# Nanobody substitutions against UDP-N-acetylglucosamine diphosphorylase

The target, UDP-N-acetylglucosamine diphosphorylase: MKYSEYQEKESERKRIAIAHLENGVDFADISSVYIDETVQIGAGTFIGPCVTLEGDTVIGANAKIYQNTRIRDSVIGDGVEIQSSVVLESSIGEESRIGPFAYVRPGSEIGRNCKIGDFVEVKNSTFGDGSKSAHLTYIGDSDIGEDVNLGCGVVFVNYDGTHKFRSTIGDGVFIGCNSNIISPVRIDDGAYVAAGSTITQDIPEDALGVARAKQKNIEGWATRRGLYNKKKKQLQKTEVHGGEEQ

The starting nanobody, numbered sequentially rather than by an antibody scheme: EVQLVESGGGVVQPGGSLRLSCAASGFNFRTLKMYWYRQAAGIERELIASISVHNRIKYVDSVKGRFTISRDNSENTMYLQMNSLRAEDTGLYYCASSDVLNGGRPKEDDFYWGQGTLVTVSS

However plausible, the structures and binding effects described here were predicted, not measured.

## The three binding loops

The first mutant combined R56->F in CDR2 with S98->T and R105->I in CDR3, and was expected to reduce affinity sharply. R56 had hydrogen-bonded to the backbone of target G107, R105 had formed a salt bridge with target D171, and S98 had lacked a steady partner. The mutant could not be placed reliably, and no single substitution could be blamed.

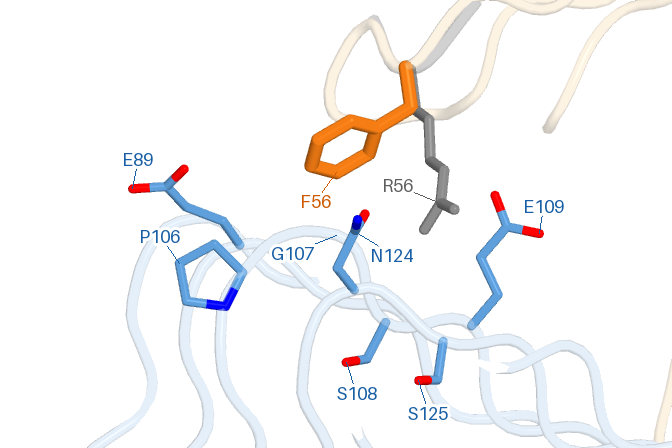
R56->F laid onto the earlier pose near target G107, E109 and N124, with the old side chain gray, the new one orange and target residues blue. Only one of the repeated predictions is pictured each time, with dashes for its possible hydrogen bonds; the description keeps to bonds found in a majority of the models.

N28->Y in CDR1 was also expected to reduce affinity greatly. The asparagine had hydrogen-bonded to target Q40, whereas tyrosine left the binding position uncertain. Its ring may have been too large to stand in for a short amide.

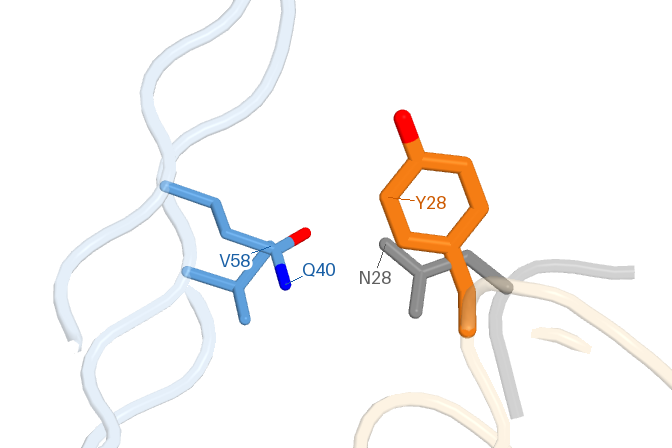
N28->Y beside target Q40 and V58.

For L101->W in CDR3, a large reduction in affinity was predicted. Leucine had only grazed target V75, and tryptophan gave no dependable model of the complex. A light contact apparently did not mean room for a bulky ring.

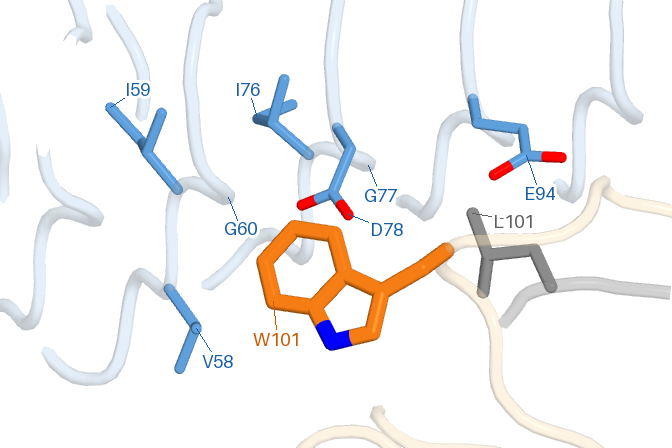
L101->W laid onto the earlier pose near target V58, G60 and D78.

N102->K was expected to enhance affinity, and this mutant became the working design. Asparagine had made no lasting contact, while lysine reached target D78 to form a salt bridge. Pairing with that carboxylate probably explained the gain, although binder K33 lost its bridge to target E109.

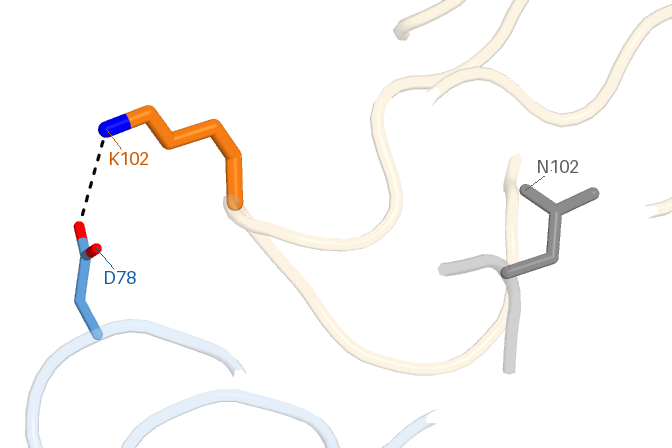
N102->K near target D78, with the old binder laid onto the new pose.

Back in CDR1, R30->H was expected to reduce affinity severely. Arginine had hydrogen-bonded to the backbone of target T38 and D56 while lying against Q40, D56 and V58. Histidine yielded no trustworthy placement, perhaps because a short, rigid side chain could not follow the same surface.

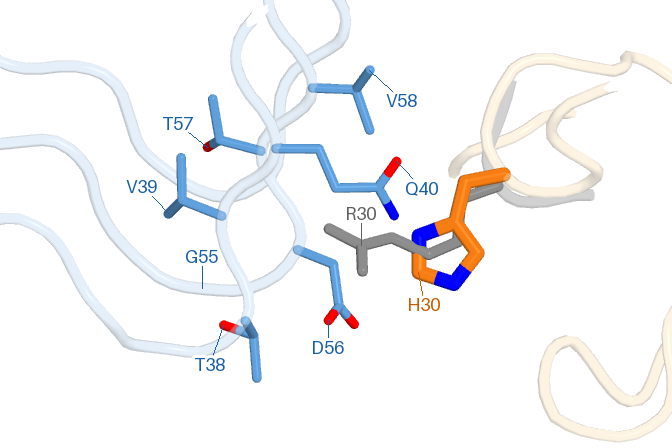
R30->H beside target T38, Q40, D56 and V58.

## CDR3 and its target neighbors

With R105->G, affinity was expected to rise, and the substitution joined the working design. Arginine had by then only brushed target D129, I144 and E146, and glycine just reached target R112. Binder G103 gained a backbone hydrogen bond to R112, binder L101 shifted from target V75 to V58, and binder K33 regained its salt bridge. Glycine may have helped by letting the loop settle differently.

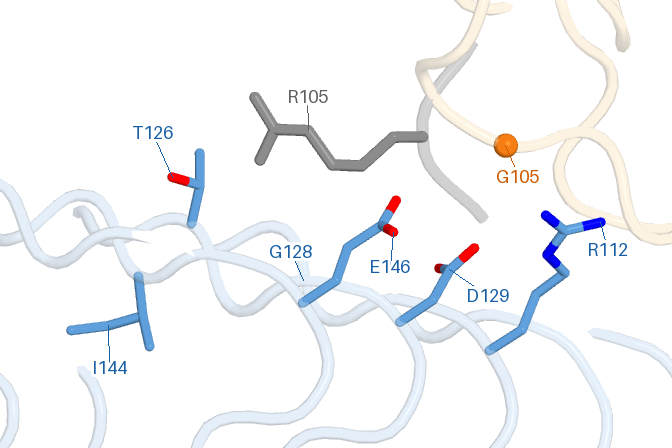
R105->G near target R112, D129, I144 and E146.

L101->F carried a steep predicted reduction in affinity. Leucine had rested on target V58 and G60. Phenylalanine extended this to I59, V75, I76 and G77, but binder R56, while gaining contact with target G107, lost a salt bridge to target D143. As with tryptophan, an aromatic ring here may have disturbed how the whole nanobody sat.

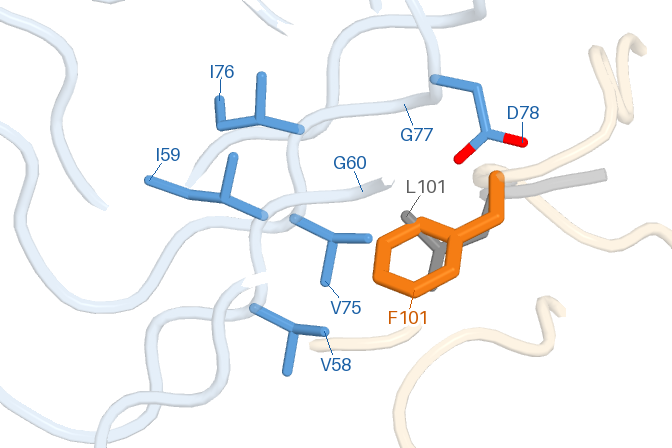
L101->F among target V58, G60, V75 and G77.

The mutant carrying V53->P, I57->T and G105->R was expected to leave affinity about unchanged and was not kept. Proline preserved valine's contact with target V75, position 57 remained without a partner, and the restored arginine skimmed target I144. Binder G103 lost its bond to target R112, and binder R56 its bridge to target D143. The contacts did not explain why the combination cost so little.

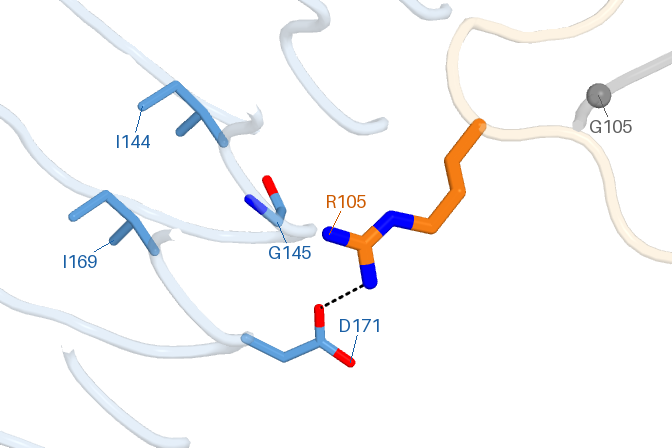
G105->R near target I144 and D171, with the old binder laid onto the new pose.

## CDR2, CDR1 and the surface around target V75 and S90

H54->I in CDR2 was expected to enhance affinity and was carried forward. Histidine had lain against target E89 and S90. Isoleucine fitted against S90, G107, S108 and E109, and binder R56 also gained contact with E109. Although these target residues were largely polar, their backbone and side-chain carbons plausibly offered a surface for an aliphatic group.

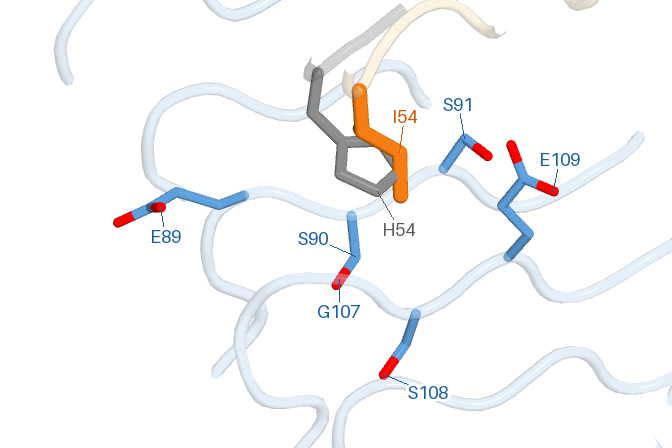
H54->I beside target E89, S90, G107 and E109.

A large drop in affinity was expected from T31->F in CDR1. Both residues touched target V58 and V75, but with phenylalanine present, binder V100 lost V75, binder L101 lost V58, and binder I54 lost target S108. The ring seemed to crowd its neighbors off a shared hydrophobic patch.

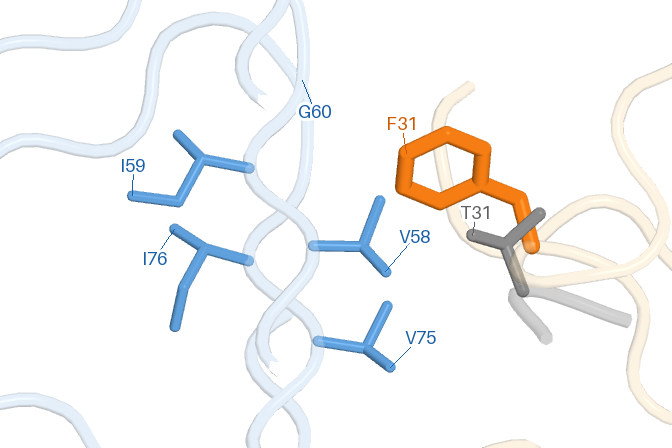
T31->F beside target V58, G60 and V75.

Together, V53->H, I54->Y and V100->N were expected to reduce affinity. H53 and N100 kept their predecessors' contact with target V75, and H53 added a hydrogen bond to the backbone of target D73. Y54 exchanged isoleucine's packing for bonds to the backbone of target E89 and G107. Meanwhile binder S52 lost its hydrogen bond to target E109, and binder R56 its salt bridge. The new bonds apparently did not repay these losses, though individual effects could not be separated.

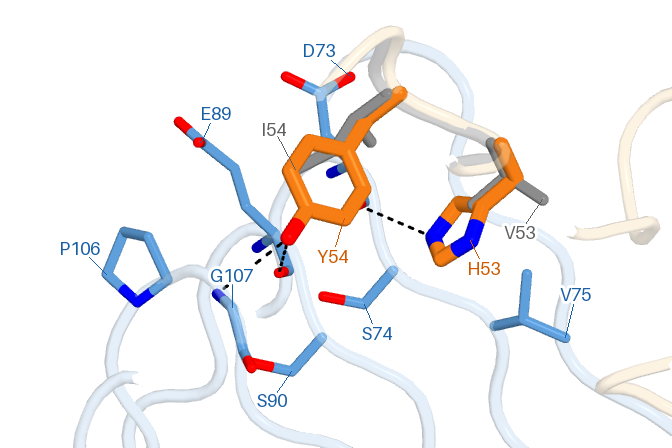
I54->Y and V53->H near target D73, V75, E89 and G107, with the old binder laid onto the new pose.

I54->Q alone lowered the expected affinity. Glutamine hydrogen-bonded to the backbone of target D73 and S90 but gave up the contacts with G107, S108 and E109. Because polar groups must shed water to pair, such bonds may have been worth less than a close nonpolar fit.

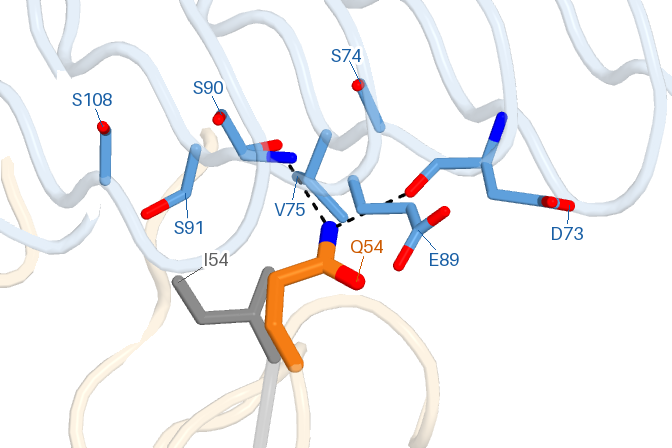
I54->Q beside target D73, E89 and S90.

R30->S was likewise expected to reduce affinity. In the working design, arginine had covered target D56 and V58, formed a salt bridge with D56, and bonded to the backbone of D56 and D73. Serine made only glancing contact with target Q40, V58 and V75, which suggested that it was too short.

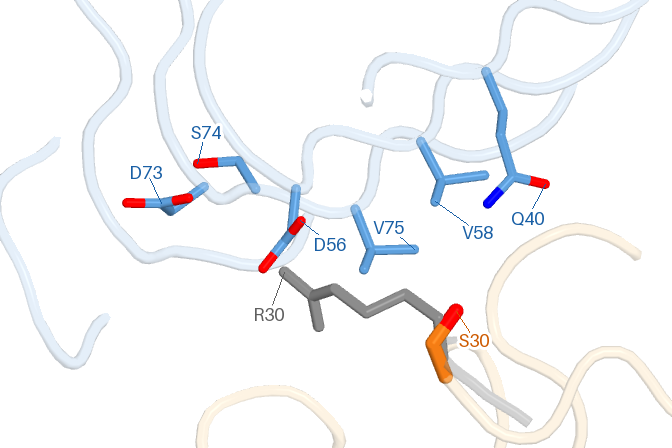
R30->S near target Q40, D56, V58 and D73.

Combining N28->V, S52->H and I54->K was expected to reduce affinity greatly. V28 lost the hydrogen bond to target Q40, H52 kept serine's bond to target E109 and added one to S91, and K54 left isoleucine's site to pair with target D73. Binder R30 also lost its salt bridge. The earlier single mutants made positions 28 and 54 plausible causes, without isolating either here.

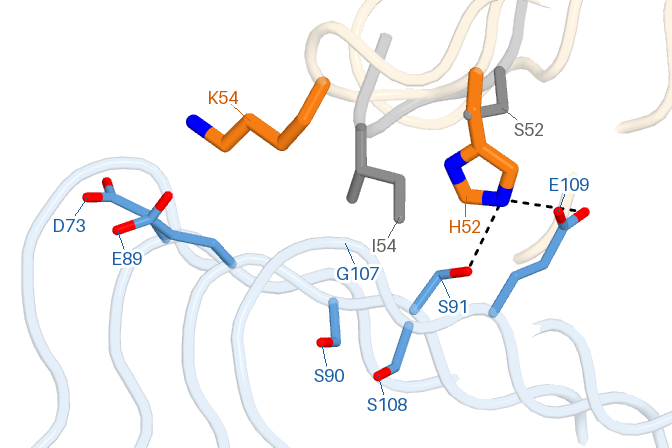
I54->K and S52->H near target D73, S91 and E109.

Little change in affinity was expected from I54->L, so isoleucine stayed. Leucine retained contact with target S90, G107 and E109 and traded S108 for E89, supporting a preference for aliphatic side chains. Binder R56 lost its bridge to target D143, so that loss alone was unlikely to explain the earlier declines.

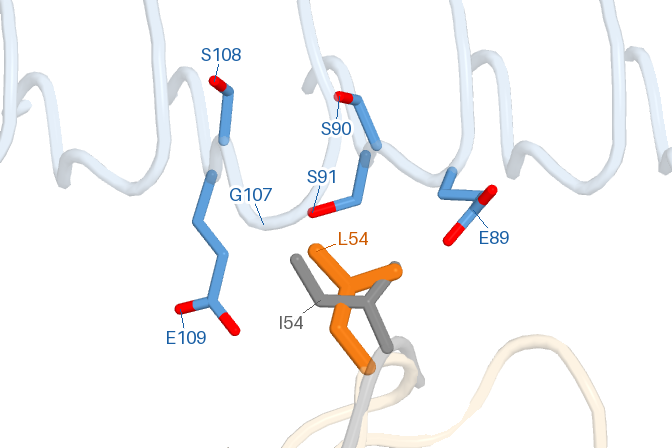
I54->L beside target E89, S90, G107 and E109.

## The far side of CDR3

P106->T, D109->E and F111->L were jointly expected to enhance affinity, and all entered the working design. None of these positions touched the target steadily before or after, so the contacts offered no explanation. An effect on loop shape was possible.

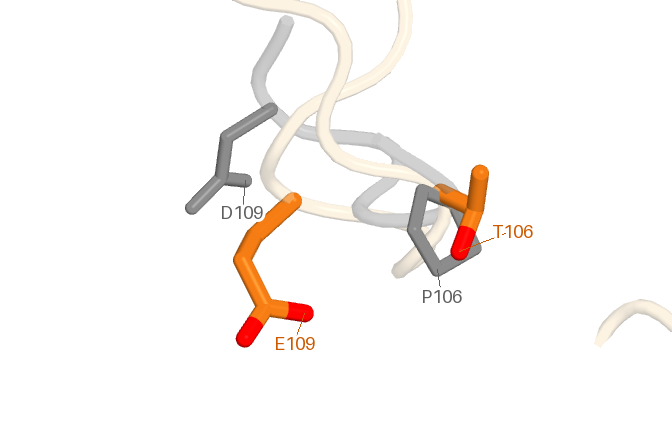
P106->T and D109->E, with no target residue close enough to be drawn.

## CDR1 at target D56

R30->M was expected to leave affinity much the same, and arginine was retained. Methionine lost the salt bridge and backbone hydrogen bond to target D56 but still lay along D56 and V58. Taken with the histidine and serine mutants, this suggested that length and flexibility mattered more than charge.

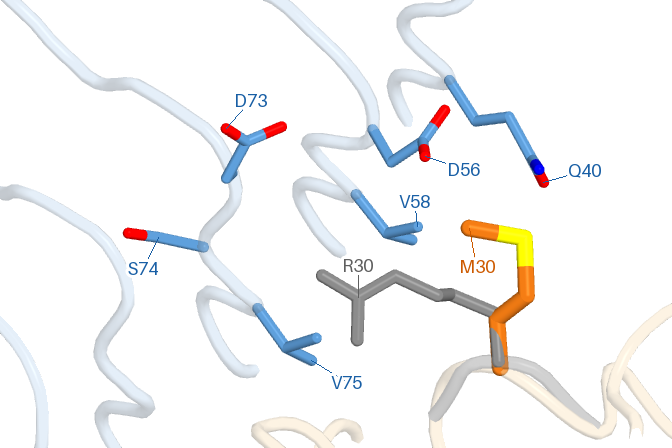
R30->M beside target Q40, D56 and V58.

## The interface as a whole

The best design carried H54->I, N102->K, R105->G, P106->T, D109->E and F111->L, which together were expected to enhance affinity greatly over the start. Its interface was modelled with confidence.

Its sequence: EVQLVESGGGVVQPGGSLRLSCAASGFNFRTLKMYWYRQAAGIERELIASISVINRIKYVDSVKGRFTISRDNSENTMYLQMNSLRAEDTGLYYCASSDVLKGGGTKEEDLYWGQGTLVTVSS

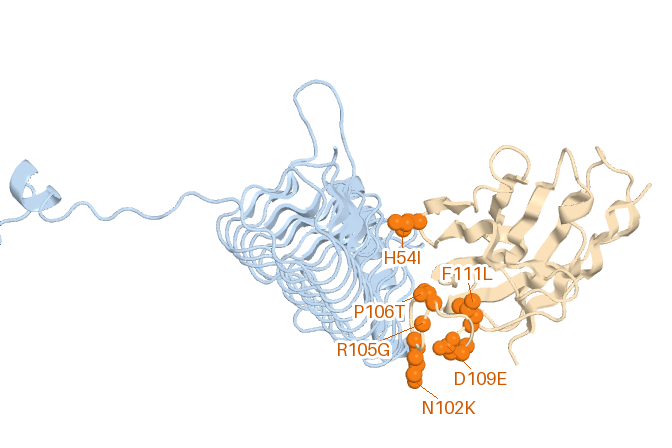
The final complex, with the target pale blue, the binder pale orange and side chains that differ from the start as orange spheres.

The predictions favored modest side chains over the target's V58 and V75 patch, supplied by binder T31, V53, V100 and L101. They also favored a long, flexible residue at binder position 30, along target D56 and V58, and isoleucine or leucine at position 54, against target S90, G107 and E109. Polar contacts surrounded this packing: binder N28 with target Q40, binder S52 with target E109, and binder R56 with target G107, N124 and D143.

In CDR3, the backbones of L101 and G103 bonded to target D78 and E94, respectively. Lysine at binder position 102 and glycine at 105 were favored, although the lysine's salt bridge was not among the final contacts.

The models argued against aromatic rings at binder positions 28, 31 and 101, short side chains at 30, and polar replacements at 54. On this target, extra contacts or hydrogen bonds generally did not raise predicted affinity when they displaced existing packing.